A loop phenylalanine, flanked by leucine and valine and lying near a stretch of strands, was the landmark of this site on a DUF2513 domain-containing protein from Lactobacillaceae. The binder was a helical minibinder of 66 residues. All structures, and all verdicts on whether a mutation helped, hurt or left binding alone, were computed rather than measured.

Target: MEFNKNVVRILLINIENKQLSDDFLNVLTAKNVHDNIQESLEYVEYYLHILSEGGFIDLIENGEIFINRLTYKGQSLLDNIRNQQVWDTVLAKTSKLNSVSLDVISITAENVVLELIDI

Starting binder: SRIEALERRLERVMSTIRERGPTPETVEEAQALLRELRAATSDPGRRQSYQRTAIELVILQRAAAQ

Predicted starting complex, target first:
């Protein structure tokens, strides 16, 4: 399955928006996310599991996948990449590689932010 | 405190739902308590707990449905 960095960013944004919303009783599931974006359920589930394994999100699995929250690590990554300039730079810096891990993306985003604040 | 009283009441309602299954009345009461508790505090730990309870409520409702 091809790795899509933009799906990672979209998922993190959607999870944060749900955490902040007044309709938190309509809990977030893989099916809800699948309905909201133009990706298959299998594809969404794959990325949710990768994010969970990497420690970026917390999932509850019971018949289907429920998305509980962003972890500290997940929030930190999102804080860096929500800025479109940072994200575009991360994509540019990683575009020459066939595949990069979430941890490499996270470190790259951190470095891009540090360059922008001249440290 | 008011938050602690509401949390105890939520615990009692959730215990009833786990033991006897959800009804429209108990689900509505749990939902109202969750909304009130979420509105009453900005504490991240408490809000995370309410989110977990909201997920548990959905799981229990789905388990009871056909």
């Amino acid at each position: 399955m091809e790795f899509n960095k933009n799906v990672v960013r979209i998922l993190l944004i959607n999870i944060e928006n749900k955490q902040l919303s007044d309709d938190f009783l309509n809990v977030l599931t893989a099916k809800n996310v699948h309905d909201n974006i133009q990706e298959s359920l299998e594809y969404v589930e794959y990325y949710l599991h990768i994010l969970s394994e990497g420690g970026f999100i917390d999932l509850i699995e019971n018949g289907e996948i429920f998305i509980n929250r962003l972890t500290y690590k997940g929030q930190s990554l999102l804080d860096n990449i929500r800025n479109q300039q940072v994200w575009d730079t991360v994509l540019a810096k990683t575009s020459k590689l066939n595949s990069v891990s979430l941890d490499v993306i996270s470190i790259t985003a951190e470095n891009v932010v540090l360059e922008l604040i001249d440290i | 405190s008011r938050i602690e009283a509401l949390e105890r009441r939520l615990e009692r309602v959730m215990s009833t739902i786990r033991e006897r299954g959800p009804t429209p009345e108990t689900v509505e009461e749990a939902q109202a308590l969750l909304r009130e508790l979420r509105a009453a505090t900005s504490d991240p730990g408490r809000r995370q707990s309410y989110q977990r309870t909201a997920i548990e409520l959905v799981i229990l409702q789905r388990a009871a449905a056909q």

In the starting model, binder helix 2 lay against target Phe24 and Leu25, while helix 3 covered target Val27, Ile60 and Phe66. Each variant was made from the parent, meaning the best design up to that point.

Gln51→Leu, in helix 3, was predicted to stabilize the complex and became the parent. The glutamine had only grazed target Phe24, Val27 and Asn68. Leucine settled against target Gln19, and binder Ala54 picked up target Leu25. A sizeable hydrophobic side chain probably suited this spot better than a loosely held amide.

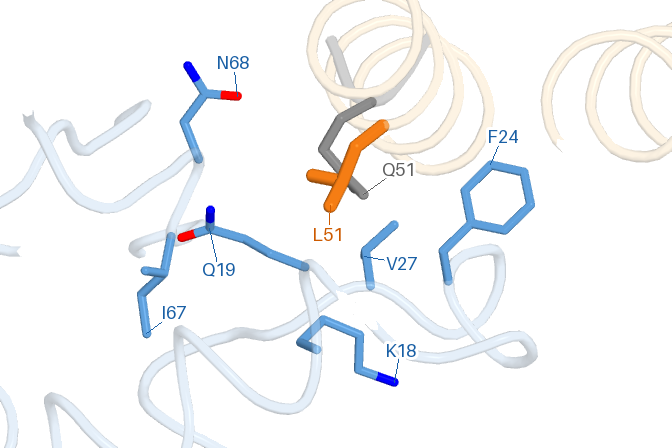
Gln51→Leu, with the old side chain in gray, the new one in orange, and target residues including Gln19, Phe24 and Asn68 in blue. Throughout, dashed lines are the polar contacts of just the one model drawn; the text counts only contacts that most of the models share.

Arg52→Pro was expected to reduce affinity and was dropped. Arginine had rested on target Ile60, whereas proline met Asn68, and binder Gln48 and Ala54 lost touch with target Arg69 and Leu25, respectively. Proline lacks a backbone NH, so it may also have distorted helix 3.

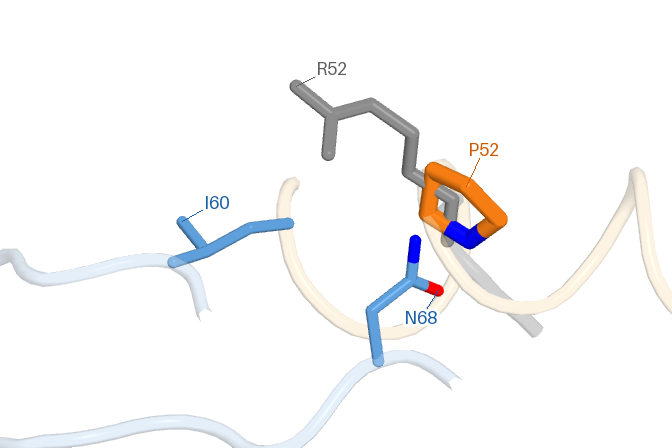
Arg52→Pro near target Ile60 and Asn68.

With Arg38→Leu in helix 2, the prediction was a strongly destabilized complex. Leucine still touched target Phe24 but could not replace arginine's hydrogen bonds to the backbone of target Gln19 and Ser21. Packing on target Leu25 and Asn68 also thinned, and a new bond from binder Arg47 to the Gln19 backbone apparently did not compensate.

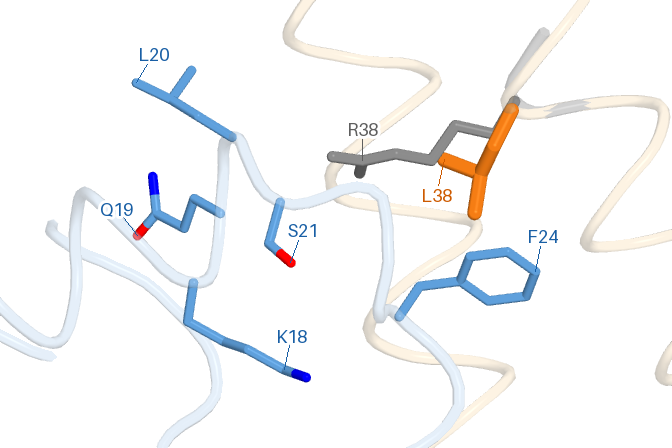
Arg38→Leu with target Gln19, Ser21 and Phe24.

Arg9→Glu and Leu34→Met together were expected to enhance affinity, and both joined Leu51 in the parent. Position 9, in helix 1, had no lasting target contact before or after. In helix 2, methionine lay against target Phe24 and Leu25 as leucine had. Its flexible chain may have fitted better, or the charge change may have helped, but neither mutation was tested alone.

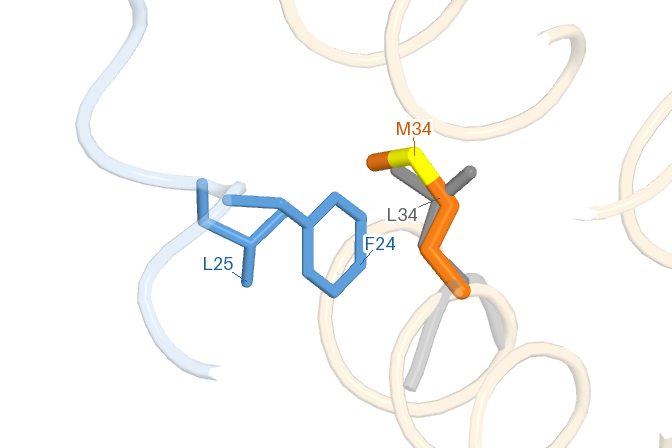
Leu34→Met beside target Phe24 and Leu25.

Arg52→Val was predicted to destabilize the complex. Valine gave up target Ile60 and merely brushed Asn68, while binder Arg62 came off target Phe66. The short side chain probably lacked the necessary reach.

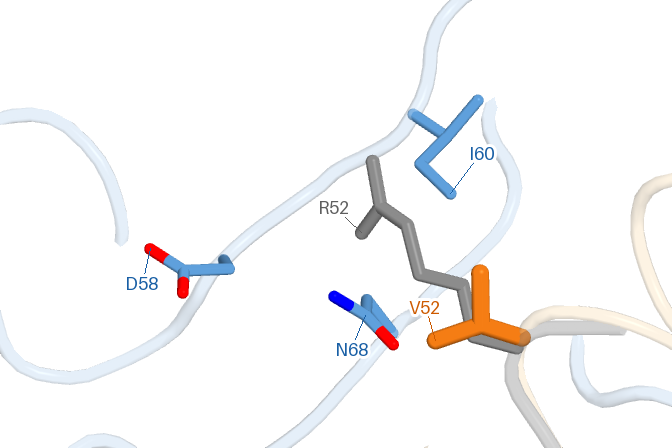
Arg52→Val with target Asp58, Ile60 and Asn68.

Leu51→Tyr left the expected affinity about unchanged, so leucine stayed. In this parent, leucine touched target Lys18, Gln19 and Phe24. Tyrosine traded Gln19 for Val27 and Asn68 and hydrogen-bonded to the target backbone at Leu28 and Ile67. Meanwhile, binder Ala54 and Arg62 lost target Phe24 and Phe66, respectively, which may have offset those gains.

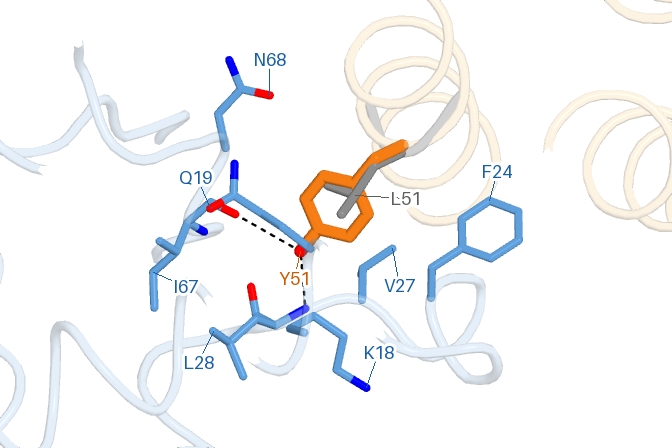
Leu51→Tyr among target Lys18, Phe24, Val27, Leu28, Ile67 and Asn68.

Reduced affinity was expected for Arg38→Lys. Lysine kept the contact with target Phe24 and the bond to Ser21, and added a salt bridge to Asp22, but missed the Gln19 backbone. Binder Leu51 also lost target Lys18, and binder Arg62 lost target Phe66. Positive charge alone seemed insufficient, perhaps because arginine's broad guanidinium group can span backbone carbonyls more readily than an amine.

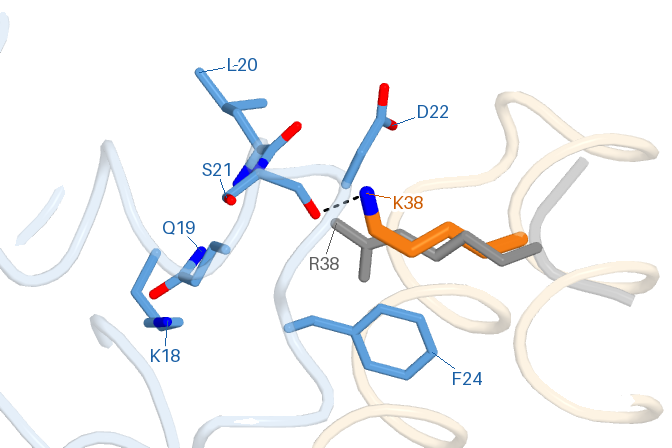
Arg38→Lys near target Gln19, Ser21, Asp22 and Phe24.

Gln48→Asp, in helix 3, was predicted to destabilize the complex severely. The parent's glutamine hydrogen-bonded to both the backbone and side chain of target Asn68 and leaned on Arg69. Aspartate only skimmed target Gln19, and binder Leu51 lost target Lys18. Being shorter and unable to donate hydrogen bonds, the new side chain was probably a poor substitute despite the positive Arg69 nearby.

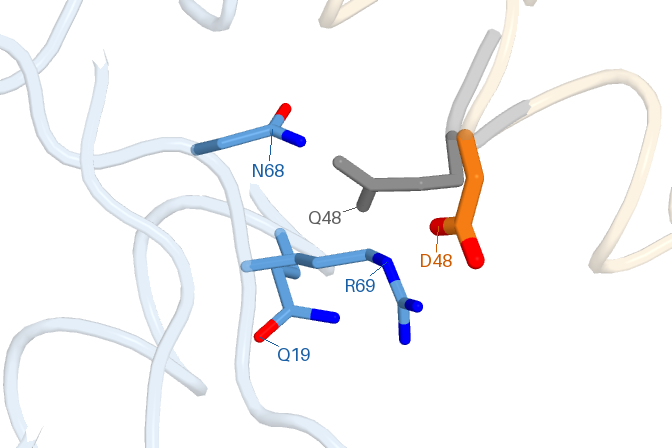
Gln48→Asp with target Gln19, Asn68 and Arg69.

Ile59→Leu was expected to reduce affinity sharply. Both isomers reached from helix 3 to target Asn62 and Phe66, so the contacts did not explain the result. A preference for isoleucine's branching was one possibility.

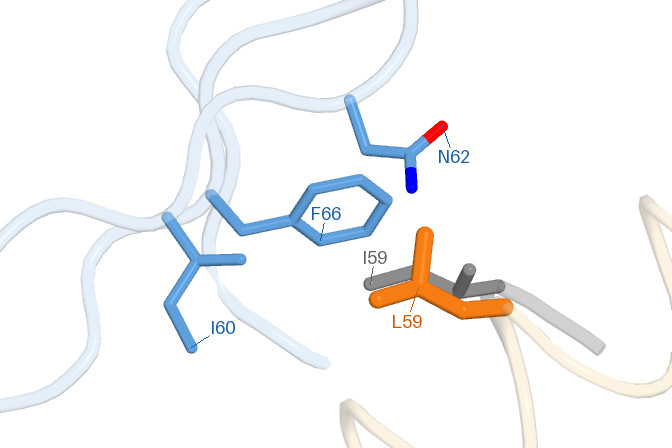
Ile59→Leu beside target Ile60, Asn62 and Phe66.

For Leu51→Ile, predicted stability held roughly level, and the parent was retained. Isoleucine kept target Gln19 and Phe24 but not Lys18, and binder Ala54 slipped off Phe24. Together with tyrosine, this suggested that hydrophobic bulk mattered more here than exact shape.

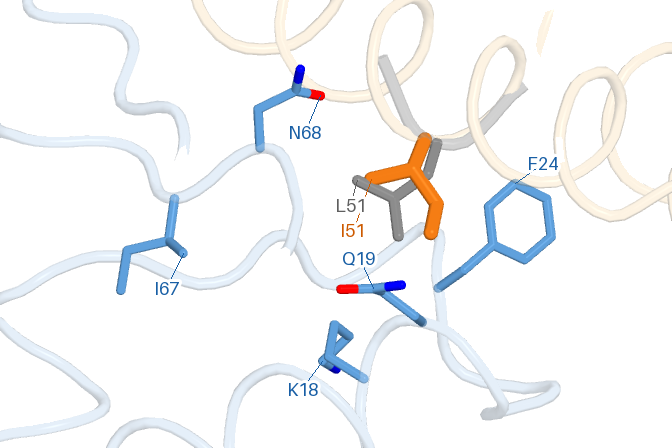
Leu51→Ile near target Lys18, Gln19 and Phe24.

Ala54→Leu was predicted to destabilize the complex greatly. Alanine, in helix 3, had sat against target Phe24 and Leu25. The variant could not be placed reliably on the target, so crowding by the larger side chain remained an inference.

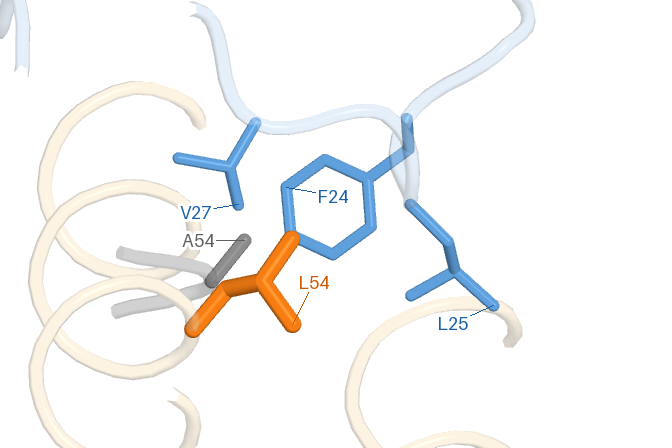
Ala54→Leu with target Phe24, Leu25 and Val27.

In helix 2, Gln31→Lys was expected to reduce affinity. Either residue touched target Leu25, and the only contact lost was between binder Ala54 and target Phe24. That loss had been tolerated in other variants, leaving the cause unclear.

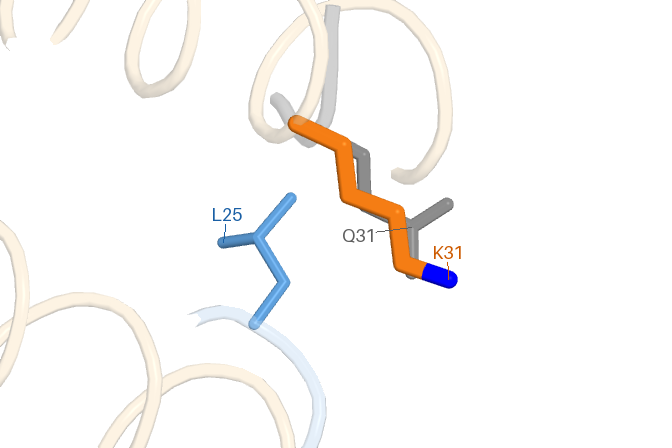
Gln31→Lys beside target Leu25.

A large destabilization was predicted for Arg35→Glu, also in helix 2. Contact with target Leu25 survived, but binder Arg38 lost its bond to target Gln19 and met Asp22, while binder Arg47 bonded to the backbone of target Ser21. Binder Leu51 and Arg62 lost target Lys18 and Phe66, respectively. Reversing a charge near the acidic Asp22 may have unsettled this network.

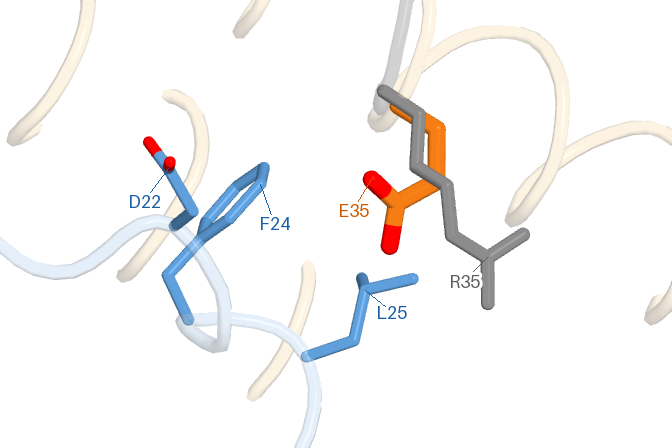
Arg35→Glu near target Asp22, Phe24 and Leu25.

Arg52→Gly reduced the expected affinity. Contact with target Ile60 gave way to a faint touch on Asn68, and binder Ala54 lost target Phe24. Proline, valine and glycine all forfeited Ile60, and all are poorer helix formers than arginine, so either factor could have contributed.

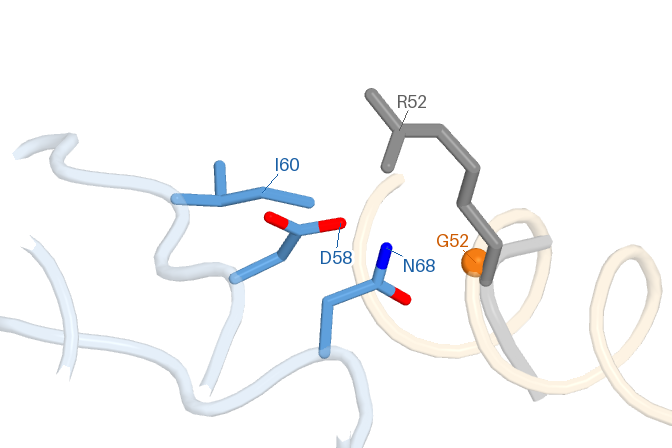
Arg52→Gly with target Asp58, Ile60 and Asn68.

Combining Arg38→Gln with Ala54→Leu was predicted to destabilize the complex heavily. No dependable arrangement emerged to compare with arginine's backbone bonds or alanine's fit against target Phe24 and Leu25. Ala54→Leu had done similar damage alone, so the glutamine's share was unknown.

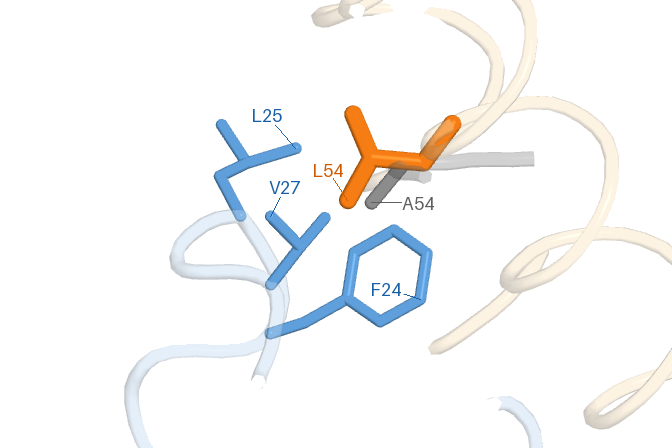
Ala54→Leu near target Phe24, Leu25 and Val27.

Leu51→Ala with Ile59→Trp was expected to reduce affinity. Alanine lost target Lys18 and Gln19 and scarcely reached Phe24. Tryptophan kept target Asn62, but neither it nor binder Arg62 engaged target Phe66. Both sites lost packing, and their effects could not be separated.

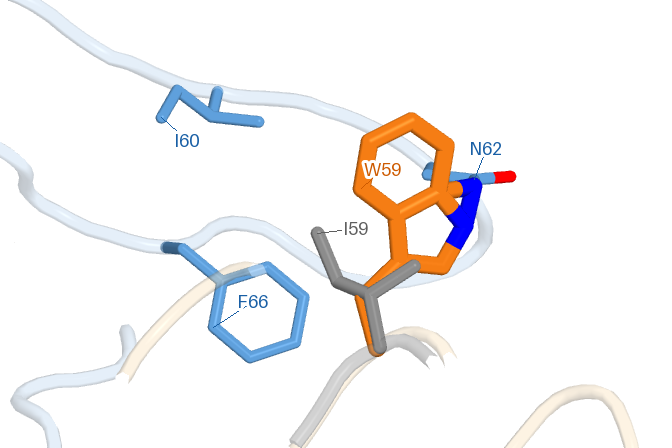
Ile59→Trp beside target Ile60, Asn62 and Phe66.

The best design overall carried Arg9→Glu, Leu34→Met and Gln51→Leu, which together were expected to enhance affinity greatly over the start.

Final binder: SRIEALERELERVMSTIRERGPTPETVEEAQALMRELRAATSDPGRRQSYLRTAIELVILQRAAAQ

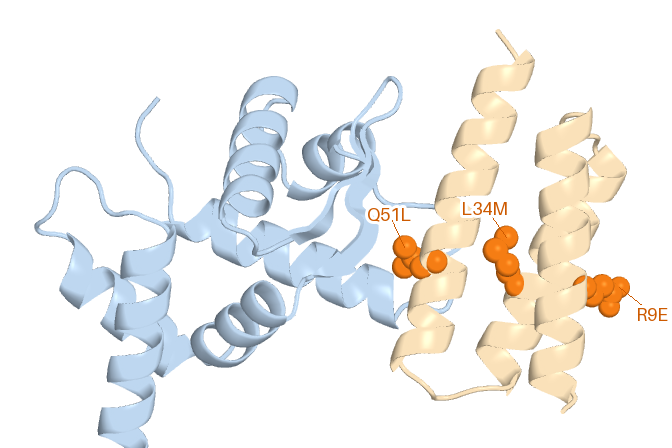
The final complex, with the target in pale blue, the binder in pale orange, and side chains that differ from the start as orange spheres.

On binder helix 2, the predictions favored arginine at 38 to bond with the backbone of target Gln19 and Ser21, with Gln31, Met34 and Arg35 around target Leu25, although Met34 was only assessed alongside Glu9. On helix 3, they favored hydrogen-bonding glutamine at 48 for target Asn68, a large hydrophobic or aromatic residue at 51 (Leu, Ile or Tyr), long arginine at 52 for target Ile60, small alanine at 54, and isoleucine at 59 for target Phe66. Binder Ile55 and Val58 covered target Val27 and Phe66, and binder Arg62 formed a salt bridge with target Glu64, but these were never varied. The predictions argued against acidic residues at 35 or 48, lysine at 31, leucine or lysine at 38, short, poor helix formers at 52, added bulk at 54, and even the modest switch to leucine at 59.